User: The target is the DUF721 domain-containing protein, or possibly one domain of it, and the binder is a nanobody. Residues are numbered sequentially along each chain shown, not by an antibody scheme.
Target sequence: MKRIKDILNSVIEDIGIKKRVEVAEFVNFAQDFFFRNFGEEITHLFVKKKVLFVGVKSPALRTELQMKKLYLINKVNQEFGKEVIEDIRFIRGK
Starting nanobody: QVQLQESGGGLVQAGGSLRLSCAASGSISSDDNITWYRQAPGKQREWVATMLDPSFITYASSVEGRFTLSRDNAKNTVYLQMNSLKPEDTAVYYCNLGGRPDSYWGQGTQVTVSS

Modelled complex:
């Protein structure tokens, strides 16, 4: 028979795996969202600690997107269907 | 399934104007992402303008101030008003409808700007 501690550790591990899969699925979605909507202006994306980092070539577009980031956070989370990220940072593109 | 048809292209002199239309066979909601791209011969496709909804419209720097994106939901049609056209605006223009599980593309309309 499994002890309560062993059951709790298994549940904690399953939650951690599900969160990592969700973030990976979100990254794939976000890449498609930004590339489809802004094209080659988007150079790279990644997530770190619930922050989505987005590389943008044009300084003018980068500034405009930064000014509208609250809208973009809500739109991206809404289209994905879950609140995965809490912030977006638009950084210099490569 | 939605089908898109661009129209309104043609030959115009530099400094002129054209209005492109993108008619959808089905309903367009306020949450649909509307995007215009263009592609000149021998070049990669270039992003032009995006409407994520009526409150979020943004343009490539090359067209900002000259092009205006709008929509008419009653007619299921999106418009790209192009003013102060330049020879470098010569391209096939495509509209894209996204914000759904599938994205949809039109067949394109040719815009030619003579000097």
């Amino acid at each position: 028979m499994k002890r309560i501690k062993d059951i709790l550790n298994s549940v904690i591990e399953d939650i951690g795996i599900k969160k990592r899969v969700e973030v990976a699925e979100f990254v794939n979605f976000a890449q498609d969202f930004f590339f489809r909507n802004f094209g080659e202006e988007i150079t790279h994306l990644f997530v770190k600690k619930k922050v989505l980092f987005v590389g943008v070539k044009s300084p003018a577009l980068r500034t405009e997107l930064q000014m509208k980031k609250l809208y973009l956070i809500n739109k991206v989370n809404q289209e994905f269907g879950k609140e995965v990220i809490e912030d977006i940072r638009f950084i210099r593109g490569k | 399934q939605v089908q898109l048809q661009e129209s309104g292209g043609g030959l115009v002199q530099a400094g002129g104007s054209l209005r492109l239309s993108c008619a959808a066979s089905g309903s367009i909601s306020s949450d649909d992402n509307i995007t215009w791209y263009r592609q000149a011969p021998g070049k990669q496709r270039e992003w032009v303008a995006t409407m994520l909804d009526p409150s979020f419209i943004t343009y490539a720097s090359s067209v900002e101030g000259r092009f205006t994106l709008s929509r008419d939901n009653a007619k299921n049609t999106v418009y790209l008003q192009m003013n102060s056209l330049k020879p470098e605006d010569t391209a096939v223009y495509y509209c894209n409808l996204g914000g759904r599980p599938d994205s949809y593309w039109g067949q394109g309309t040719q815009v030619t700007v003579s000097s």
Structures and outcomes here are all computed, not measured: each effect on binding is inferred from how a structure prediction model scored the interface. The first variant carries two swaps, L52V in CDR2 and G98P in CDR3. How does it fare?

Reply: It is predicted to bind far worse, so the starting design remains the incumbent. There, the binder's L52 lies against F33, N37 and Y71 of the target, while G98 only comes near R36. With both swaps, the model no longer places the nanobody with any confidence, so there are no new contacts to read. One inference is that valine, being smaller than leucine, covers less of the surface around F33 and Y71. G98P could equally be responsible.

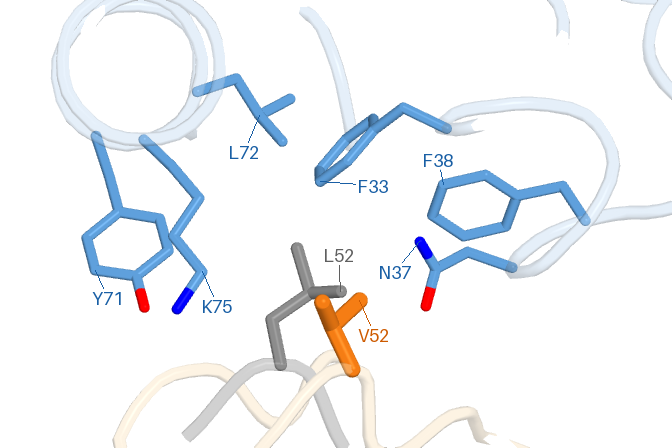
Close-up of L52V, with the old side chain in gray, the new one in orange and the target's residues, including F33, N37 and Y71, in blue. Here and below, any dashes link polar atoms that lie close in one sampled model; the text goes by what most predictions agree on, which may be fewer bonds.

User: What about S55G/I57V, both in CDR2?

Reply: This variant scores below the incumbent, a plain predicted loss, and is dropped. I57's backbone hydrogen-bonds to the target's K68, and that bond is gone with V57, which sits only loosely near E64 and K68. S55 grazes Y71 and G55 grazes K68, so little changes there. The missing backbone bond probably matters, though the contacts don't show which swap disturbs it.

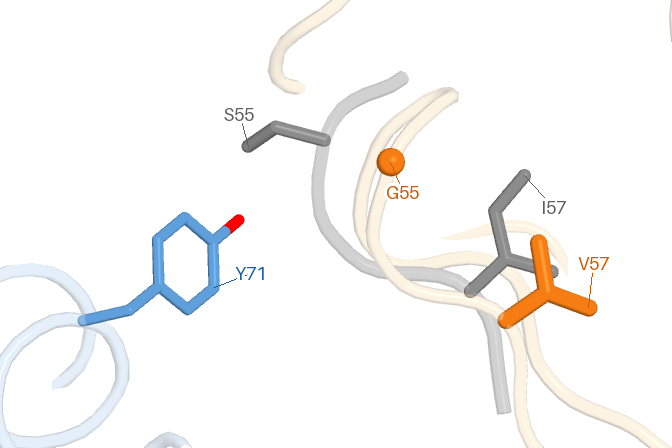
Close-up of I57V and S55G, with the target's Y71 drawn.

User: Next is T35L in CDR1 with G99D in CDR3.

Reply: A large predicted loss, and the incumbent stays. The binder's T35 hydrogen-bonds to the target's N37, and G99 lies near R36 and E79. The variant has no reliable predicted pose. Leucine's side chain cannot form a hydrogen bond, which may be part of the reason, but G99D changes at the same time and its share is unknown.

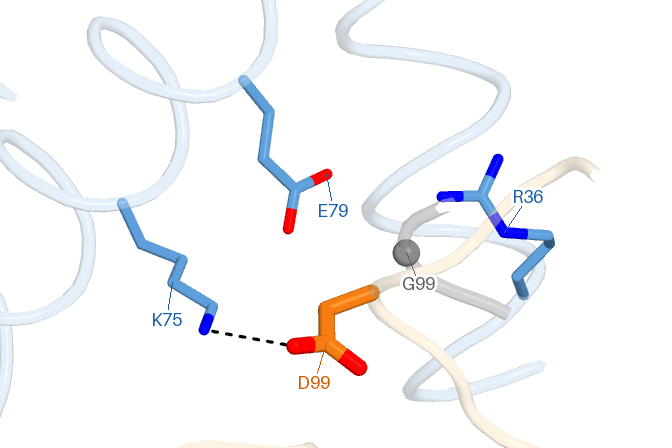
Close-up of G99D, with the target's R36, K75 and E79 drawn.

User: And G98H/S103E, two swaps in CDR3?

Reply: It is predicted to bind better, and both swaps carry forward into a new incumbent. Before, G98 and S103 make only marginal contact with the target's R36. Now H98 rests against R36 and hydrogen-bonds to N37, while E103 forms a salt bridge with R36. The likely logic is charge: a negative glutamate suits a positive arginine. The two swaps arrive together, so the gain can't be divided between them.

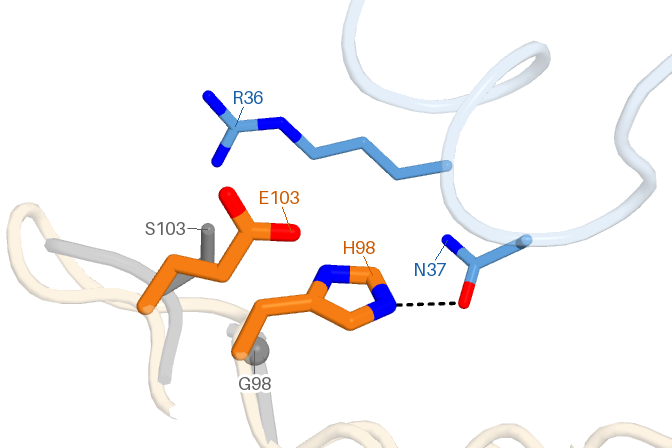
Close-up of G98H and S103E, with the target's R36 and N37 drawn.

User: On that incumbent, what do T50L and D53K do in CDR2?

Reply: Together they score far below it, and neither is kept. T50's side chain hydrogen-bonds to the backbone of the target's N37, and D53 both hydrogen-bonds to Y71 and lies against it. The model finds no dependable placement for the variant. A plausible contribution is that leucine cannot replace the hydrogen bond from T50, but D53K may do as much harm or more.

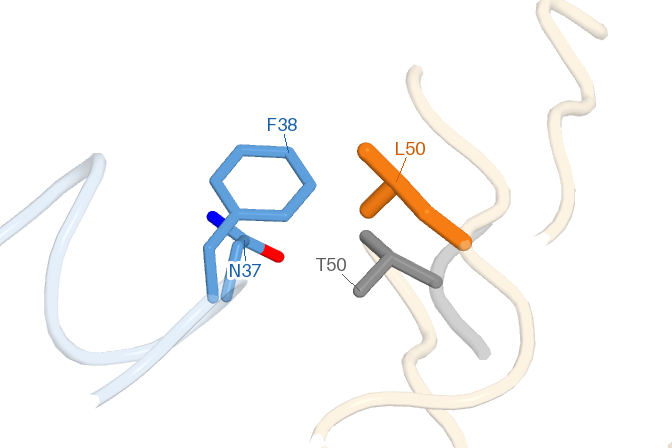
Close-up of T50L, with the target's N37 and F38 drawn.

User: H98G/G99Y puts glycine back at 98 and a tyrosine beside it. What is the result?

Reply: The variant is predicted to bind worse, so H98 and G99 stay. G98 is left merely near the target's R36, without histidine's hydrogen bond to N37, and Y99 gets no further than the edge of R36. Elsewhere, the binder's N33 gives up its hydrogen bonds to K75 and E79 for one to N37, and F56 loses its contact with F38. Glycine has no side chain to stand in for histidine's, which probably accounts for some of the loss.

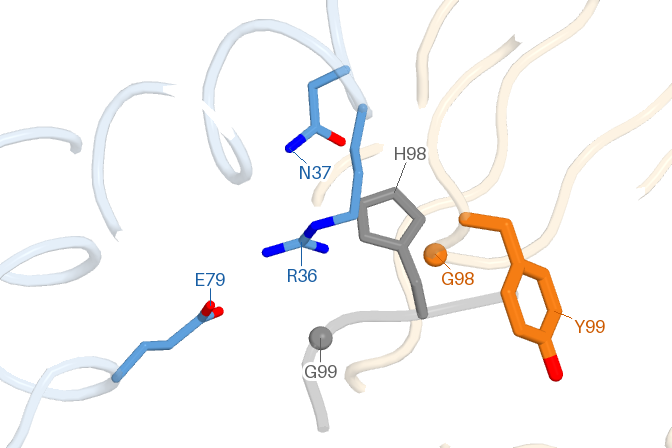
Close-up of H98G and G99Y, with the target's R36, N37 and E79 drawn.

User: How about T58N in CDR2 with E103D in CDR3?

Reply: Also a plain predicted loss, and the incumbent holds. The contacts don't explain it well. N58 still touches the target's F38, adds L61 and gains a hydrogen bond to E64. D103 keeps the salt bridge with R36. The only recorded loss is the binder's Y37 coming away from G39, and that seems too little to settle the matter.

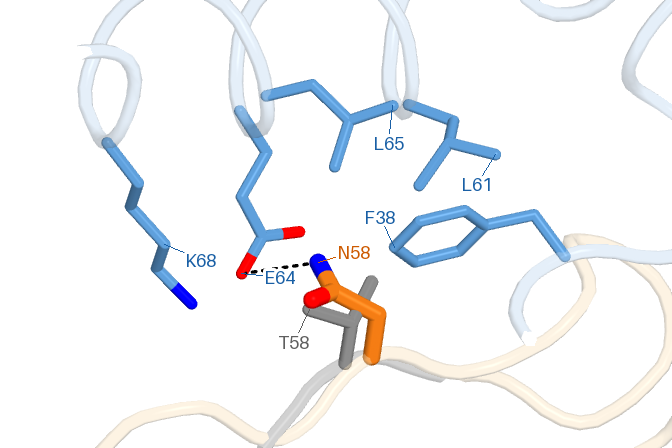
Close-up of T58N, with target residues including F38, L61 and E64 drawn.

User: Then N33Q in CDR1 with H98D in CDR3?

Reply: Far worse, by prediction, and both swaps are discarded. N33 touches the target's N37 and hydrogen-bonds to K75 and E79, while H98 contacts R36 and N37. The variant has no trustworthy pose. Glutamine carries the same amide group as asparagine, so its extra length may be what fits poorly. H98D is not cleared either, even though aspartate's charge is opposite to that of R36.

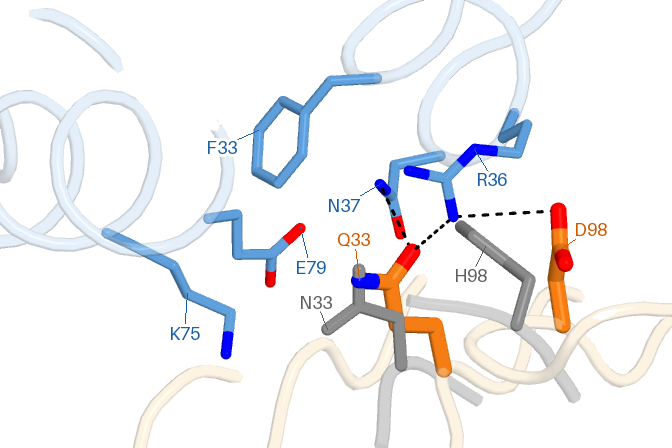
Close-up of N33Q and H98D, with target residues including R36, N37, K75 and E79 drawn.

User: What happens with D31E in CDR1 and F56Y in CDR2?

Reply: The pair scores below the incumbent and is not adopted. D31's backbone hydrogen bond to the target's K75 disappears, leaving E31 in light contact with K75, Q78 and E79. Y56 still covers K68, Y71 and L72 but loses F38. The binder's L52 gains contact with F33 and a backbone hydrogen bond to K75, which evidently doesn't compensate. Tyrosine's hydroxyl makes the ring more polar, perhaps a poorer match for F38.

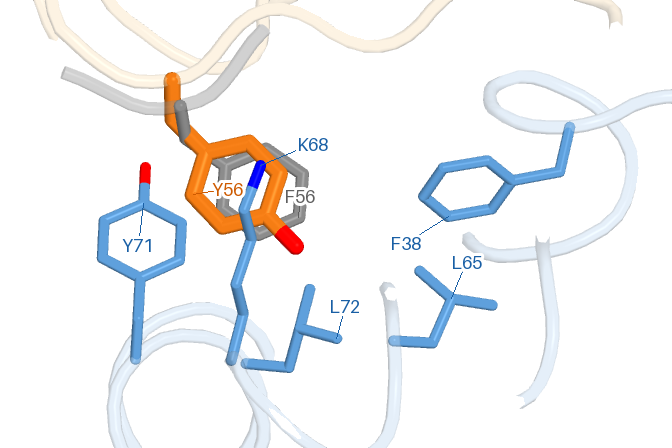
Close-up of F56Y, with target residues including F38, K68, Y71 and L72 drawn.

User: G99Y again, this time alongside R100G and with H98 in place?

Reply: This one is predicted to bind better, and Y99 and G100 join the incumbent. Neither G99 nor R100 holds a steady contact beforehand. Y99 now hydrogen-bonds to the target's Q78 and lies against E79, and G100's backbone hydrogen-bonds to E79. The binder's Y37 also gains a hydrogen bond to the backbone of G39, and the binder's E64 no longer sits close to the target's E64, which has the same charge. Tyrosine probably helps by offering both a ring and a hydroxyl, but only in the right setting: beside G98, it doesn't reach these residues.

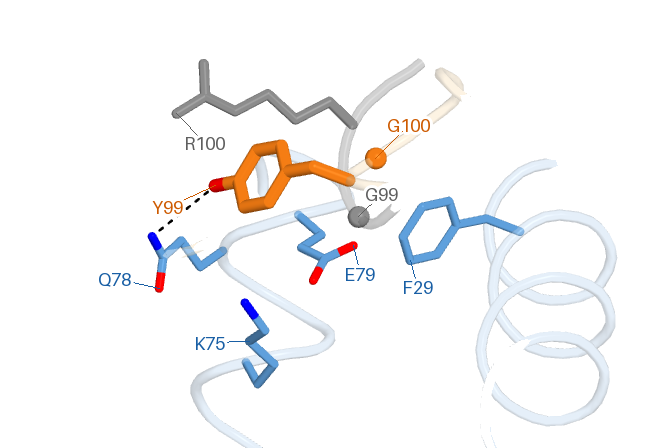
Close-up of R100G and G99Y, with the old binder laid onto the new pose and the target's F29, K75, Q78 and E79 drawn.

User: In CDR2, what about D53Q/F56Q?

Reply: A large predicted loss, so D53 and F56 remain. D53 hydrogen-bonds to the target's Y71, and F56 spreads over F38, K68, Y71 and L72. With two glutamines, the model loses confidence in where the binder sits. Replacing an aromatic ring with a polar chain likely suits F38 and L72 badly, though D53Q is not ruled out as a cause.

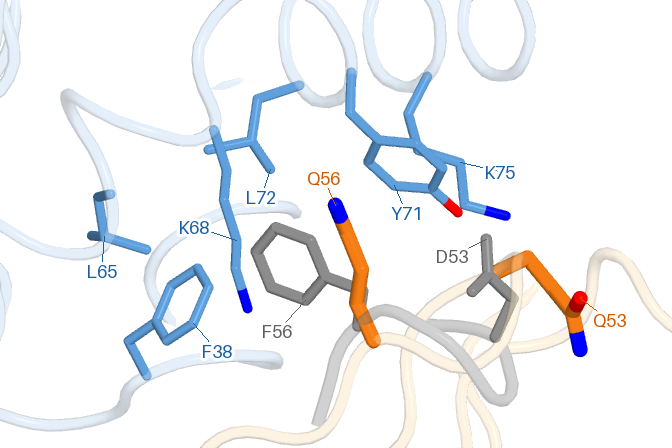
Close-up of F56Q and D53Q, with the variant laid onto the earlier design's pose and target residues including F38, K68, Y71 and L72 drawn.

User: And D31G/T35R, both in CDR1?

Reply: Predicted to bind worse; the incumbent is unchanged. D31 loses its hydrogen bonds to the target's K75 and Q78, and G31 holds nothing steadily. R35 keeps the hydrogen bond to R36's backbone and adds one to N37, but it brings a second positive charge up to R36, a likely source of repulsion. The binder's N33 loses K75, and Y37 loses the backbones of F35 and G39. New contacts from S55, F56 and T58 to K68, L65 and L61 don't make up the difference.

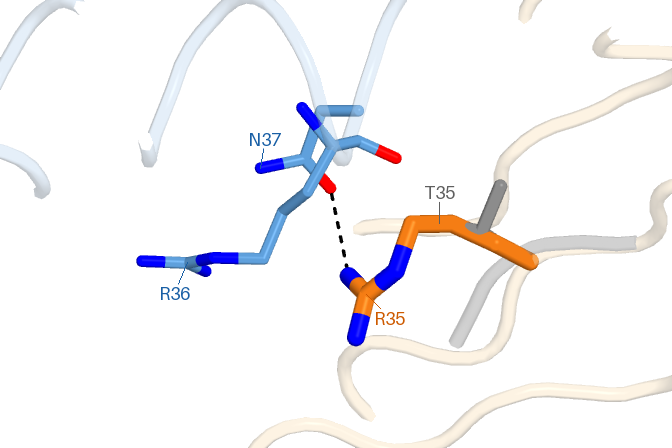
Close-up of T35R, with the target's R36 and N37 drawn.

User: T35V in CDR1 with P101F in CDR3?

Reply: A predicted gain, and both swaps enter the incumbent. T35's hydrogen bond to R36's backbone is given up, with V35 sitting only near the target's R36 and N37. P101, previously at the margin of R36, becomes F101 and lies against F29 and F80. T58 also gains a hydrogen bond to E64. An aromatic side chain meeting two target phenylalanines is a reasonable explanation, but no variant tests P101F without T35V.

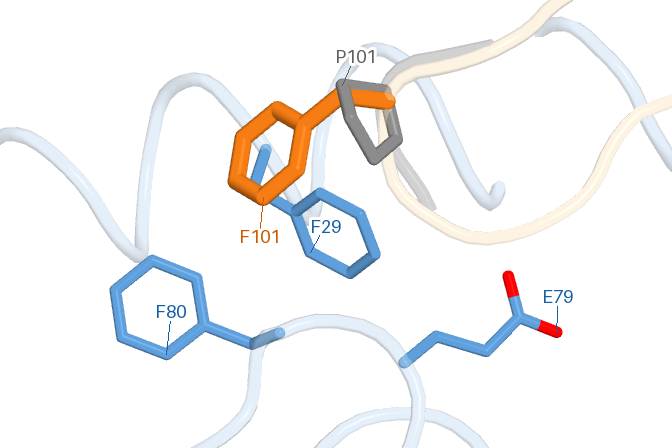
Close-up of P101F, with the target's F29, E79 and F80 drawn.

User: What if L52N and F101H are put into that design?

Reply: It scores far below the incumbent, and L52 and F101 stay. L52 rests against the target's Y71, and F101 against F29 and F80. No credible pose survives the double swap. Asparagine is much more polar than leucine, which may weaken the contact with Y71, but the effect of F101H can't be separated from it.

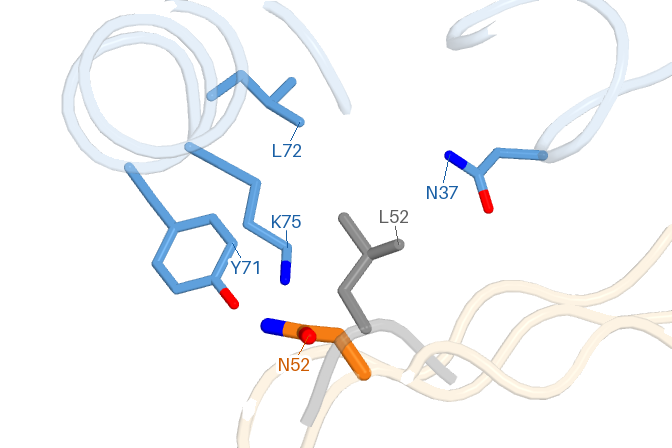
Close-up of L52N, with the variant laid onto the earlier design's pose and the target's N37, Y71, L72 and K75 drawn.

User: D31F in CDR1 with Y99V in CDR3?

Reply: Worse, by prediction, so neither is kept. F31 and V99 both end up without a steady partner, where D31's backbone had bonded to the target's K75 and Y99 had held Q78 and E79. The binder's N33 also loses K75 and E79, T58 loses E64, and the two E64 residues, one on each chain, come close again. L52 gains N37. Valine cannot supply tyrosine's hydrogen bond, which fits part of the loss.

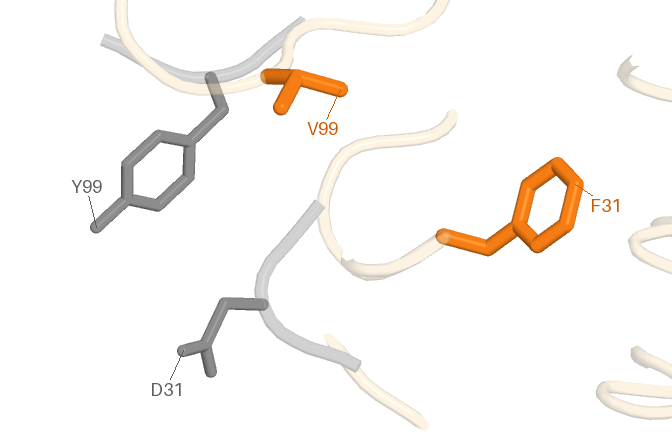
Close-up of Y99V and D31F, with the old binder laid onto the new pose; no target residue is close enough to be drawn.

User: F56Y returns, now with Y99S. How does that do?

Reply: It brings a large predicted loss, and the incumbent stands. Y56 keeps the target's K68 and Y71 but loses F38 and L72. S99 is left just brushing E79, without the hydrogen bond to Q78. N33 and L52 pick up N37, and L52's backbone bonds to K75, yet the score still falls. Serine has no ring to cover E79, a probable factor alongside the change at 56.

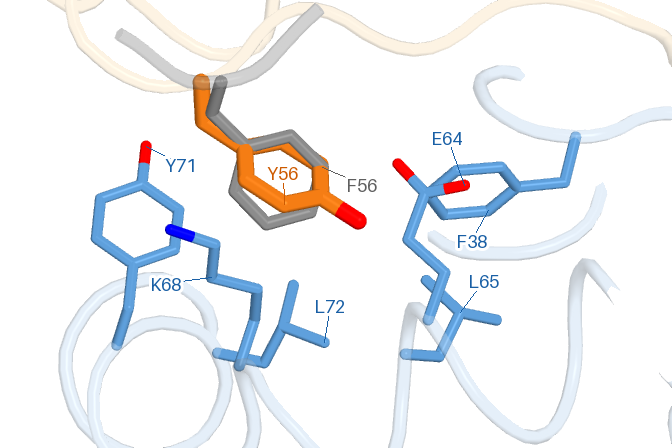
Close-up of F56Y, with target residues including F38, K68, Y71 and L72 drawn.

User: And N33F in CDR1 with G100V in CDR3?

Reply: Predicted to bind far worse, and both are rejected. N33 hydrogen-bonds to the target's K75 and E79, and G100's backbone bonds to E79. The model can't settle on a position for the variant. Phenylalanine's side chain can't hydrogen-bond to that charged pair, a likely problem, though G100V may share the blame.

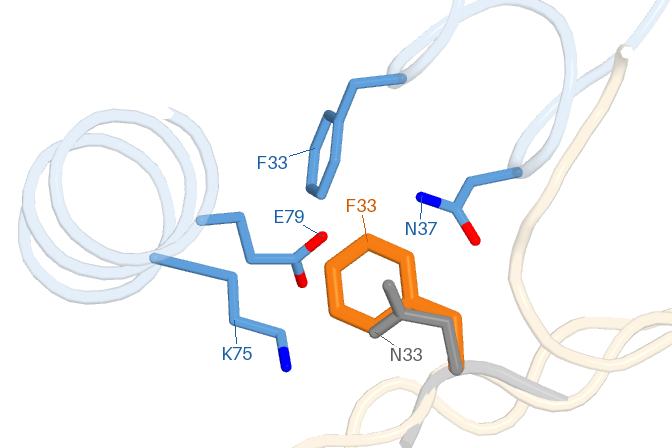
Close-up of N33F, with the variant laid onto the earlier design's pose and the target's F33, N37, K75 and E79 drawn.

User: Which design is best overall, and what does this target want from a binder?

Reply: The best is the incumbent carrying T35V, G98H, G99Y, R100G, P101F and S103E. It is predicted to bind far better than the starting design, with a confidently modelled interface.
Final nanobody: QVQLQESGGGLVQAGGSLRLSCAASGSISSDDNIVWYRQAPGKQREWVATMLDPSFITYASSVEGRFTLSRDNAKNTVYLQMNSLKPEDTAVYYCNLHYGFDEYWGQGTQVTVSS

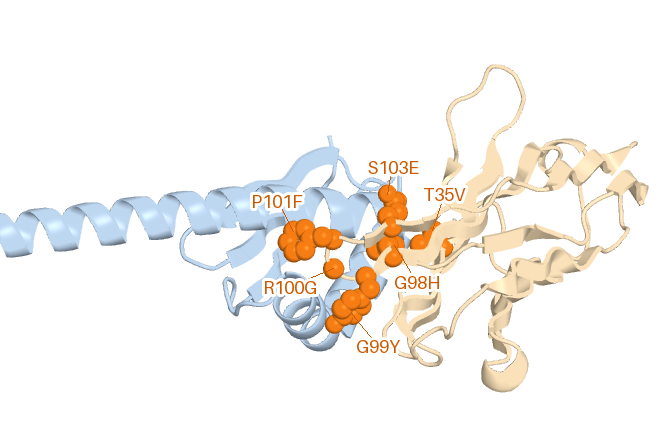
The whole final complex, with the target in pale blue, the binder in pale orange and the side chains that differ from the start shown as orange spheres.

The predictions favor a CDR3 that uses its side chains fully. Near the target's R36 and N37, they favor histidine at 98 and an acid at 103; aspartate there keeps the salt bridge, but its variant still scores lower. Next to Q78 and E79, they favor tyrosine at 99, provided H98 is present, with glycine at 100. At 101, an aromatic side chain suits F29 and F80.

In CDR2, the favored pattern is leucine at 52 and phenylalanine at 56 over the target's Y71 and its neighbors, with T50 and D53 hydrogen-bonding to N37 and Y71. In both variants with tyrosine at 56, contact with F38 is lost. I57 and T58 are also best left alone, though the reason at 58 is unclear.

In CDR1, N33 serves K75 and E79, and both replacements tried appear in variants that lose their pose. D31 is best kept too, although its steadiest bond comes from its backbone. Position 35 tolerates valine in a winning pair, while leucine and arginine appear only in losing ones.

What to avoid, then, is a positive charge beside R36, polar replacements at 52 or 56, and small side chains at 98 or 99. Most of these swaps were tried in pairs, so each lesson about a single position remains an inference.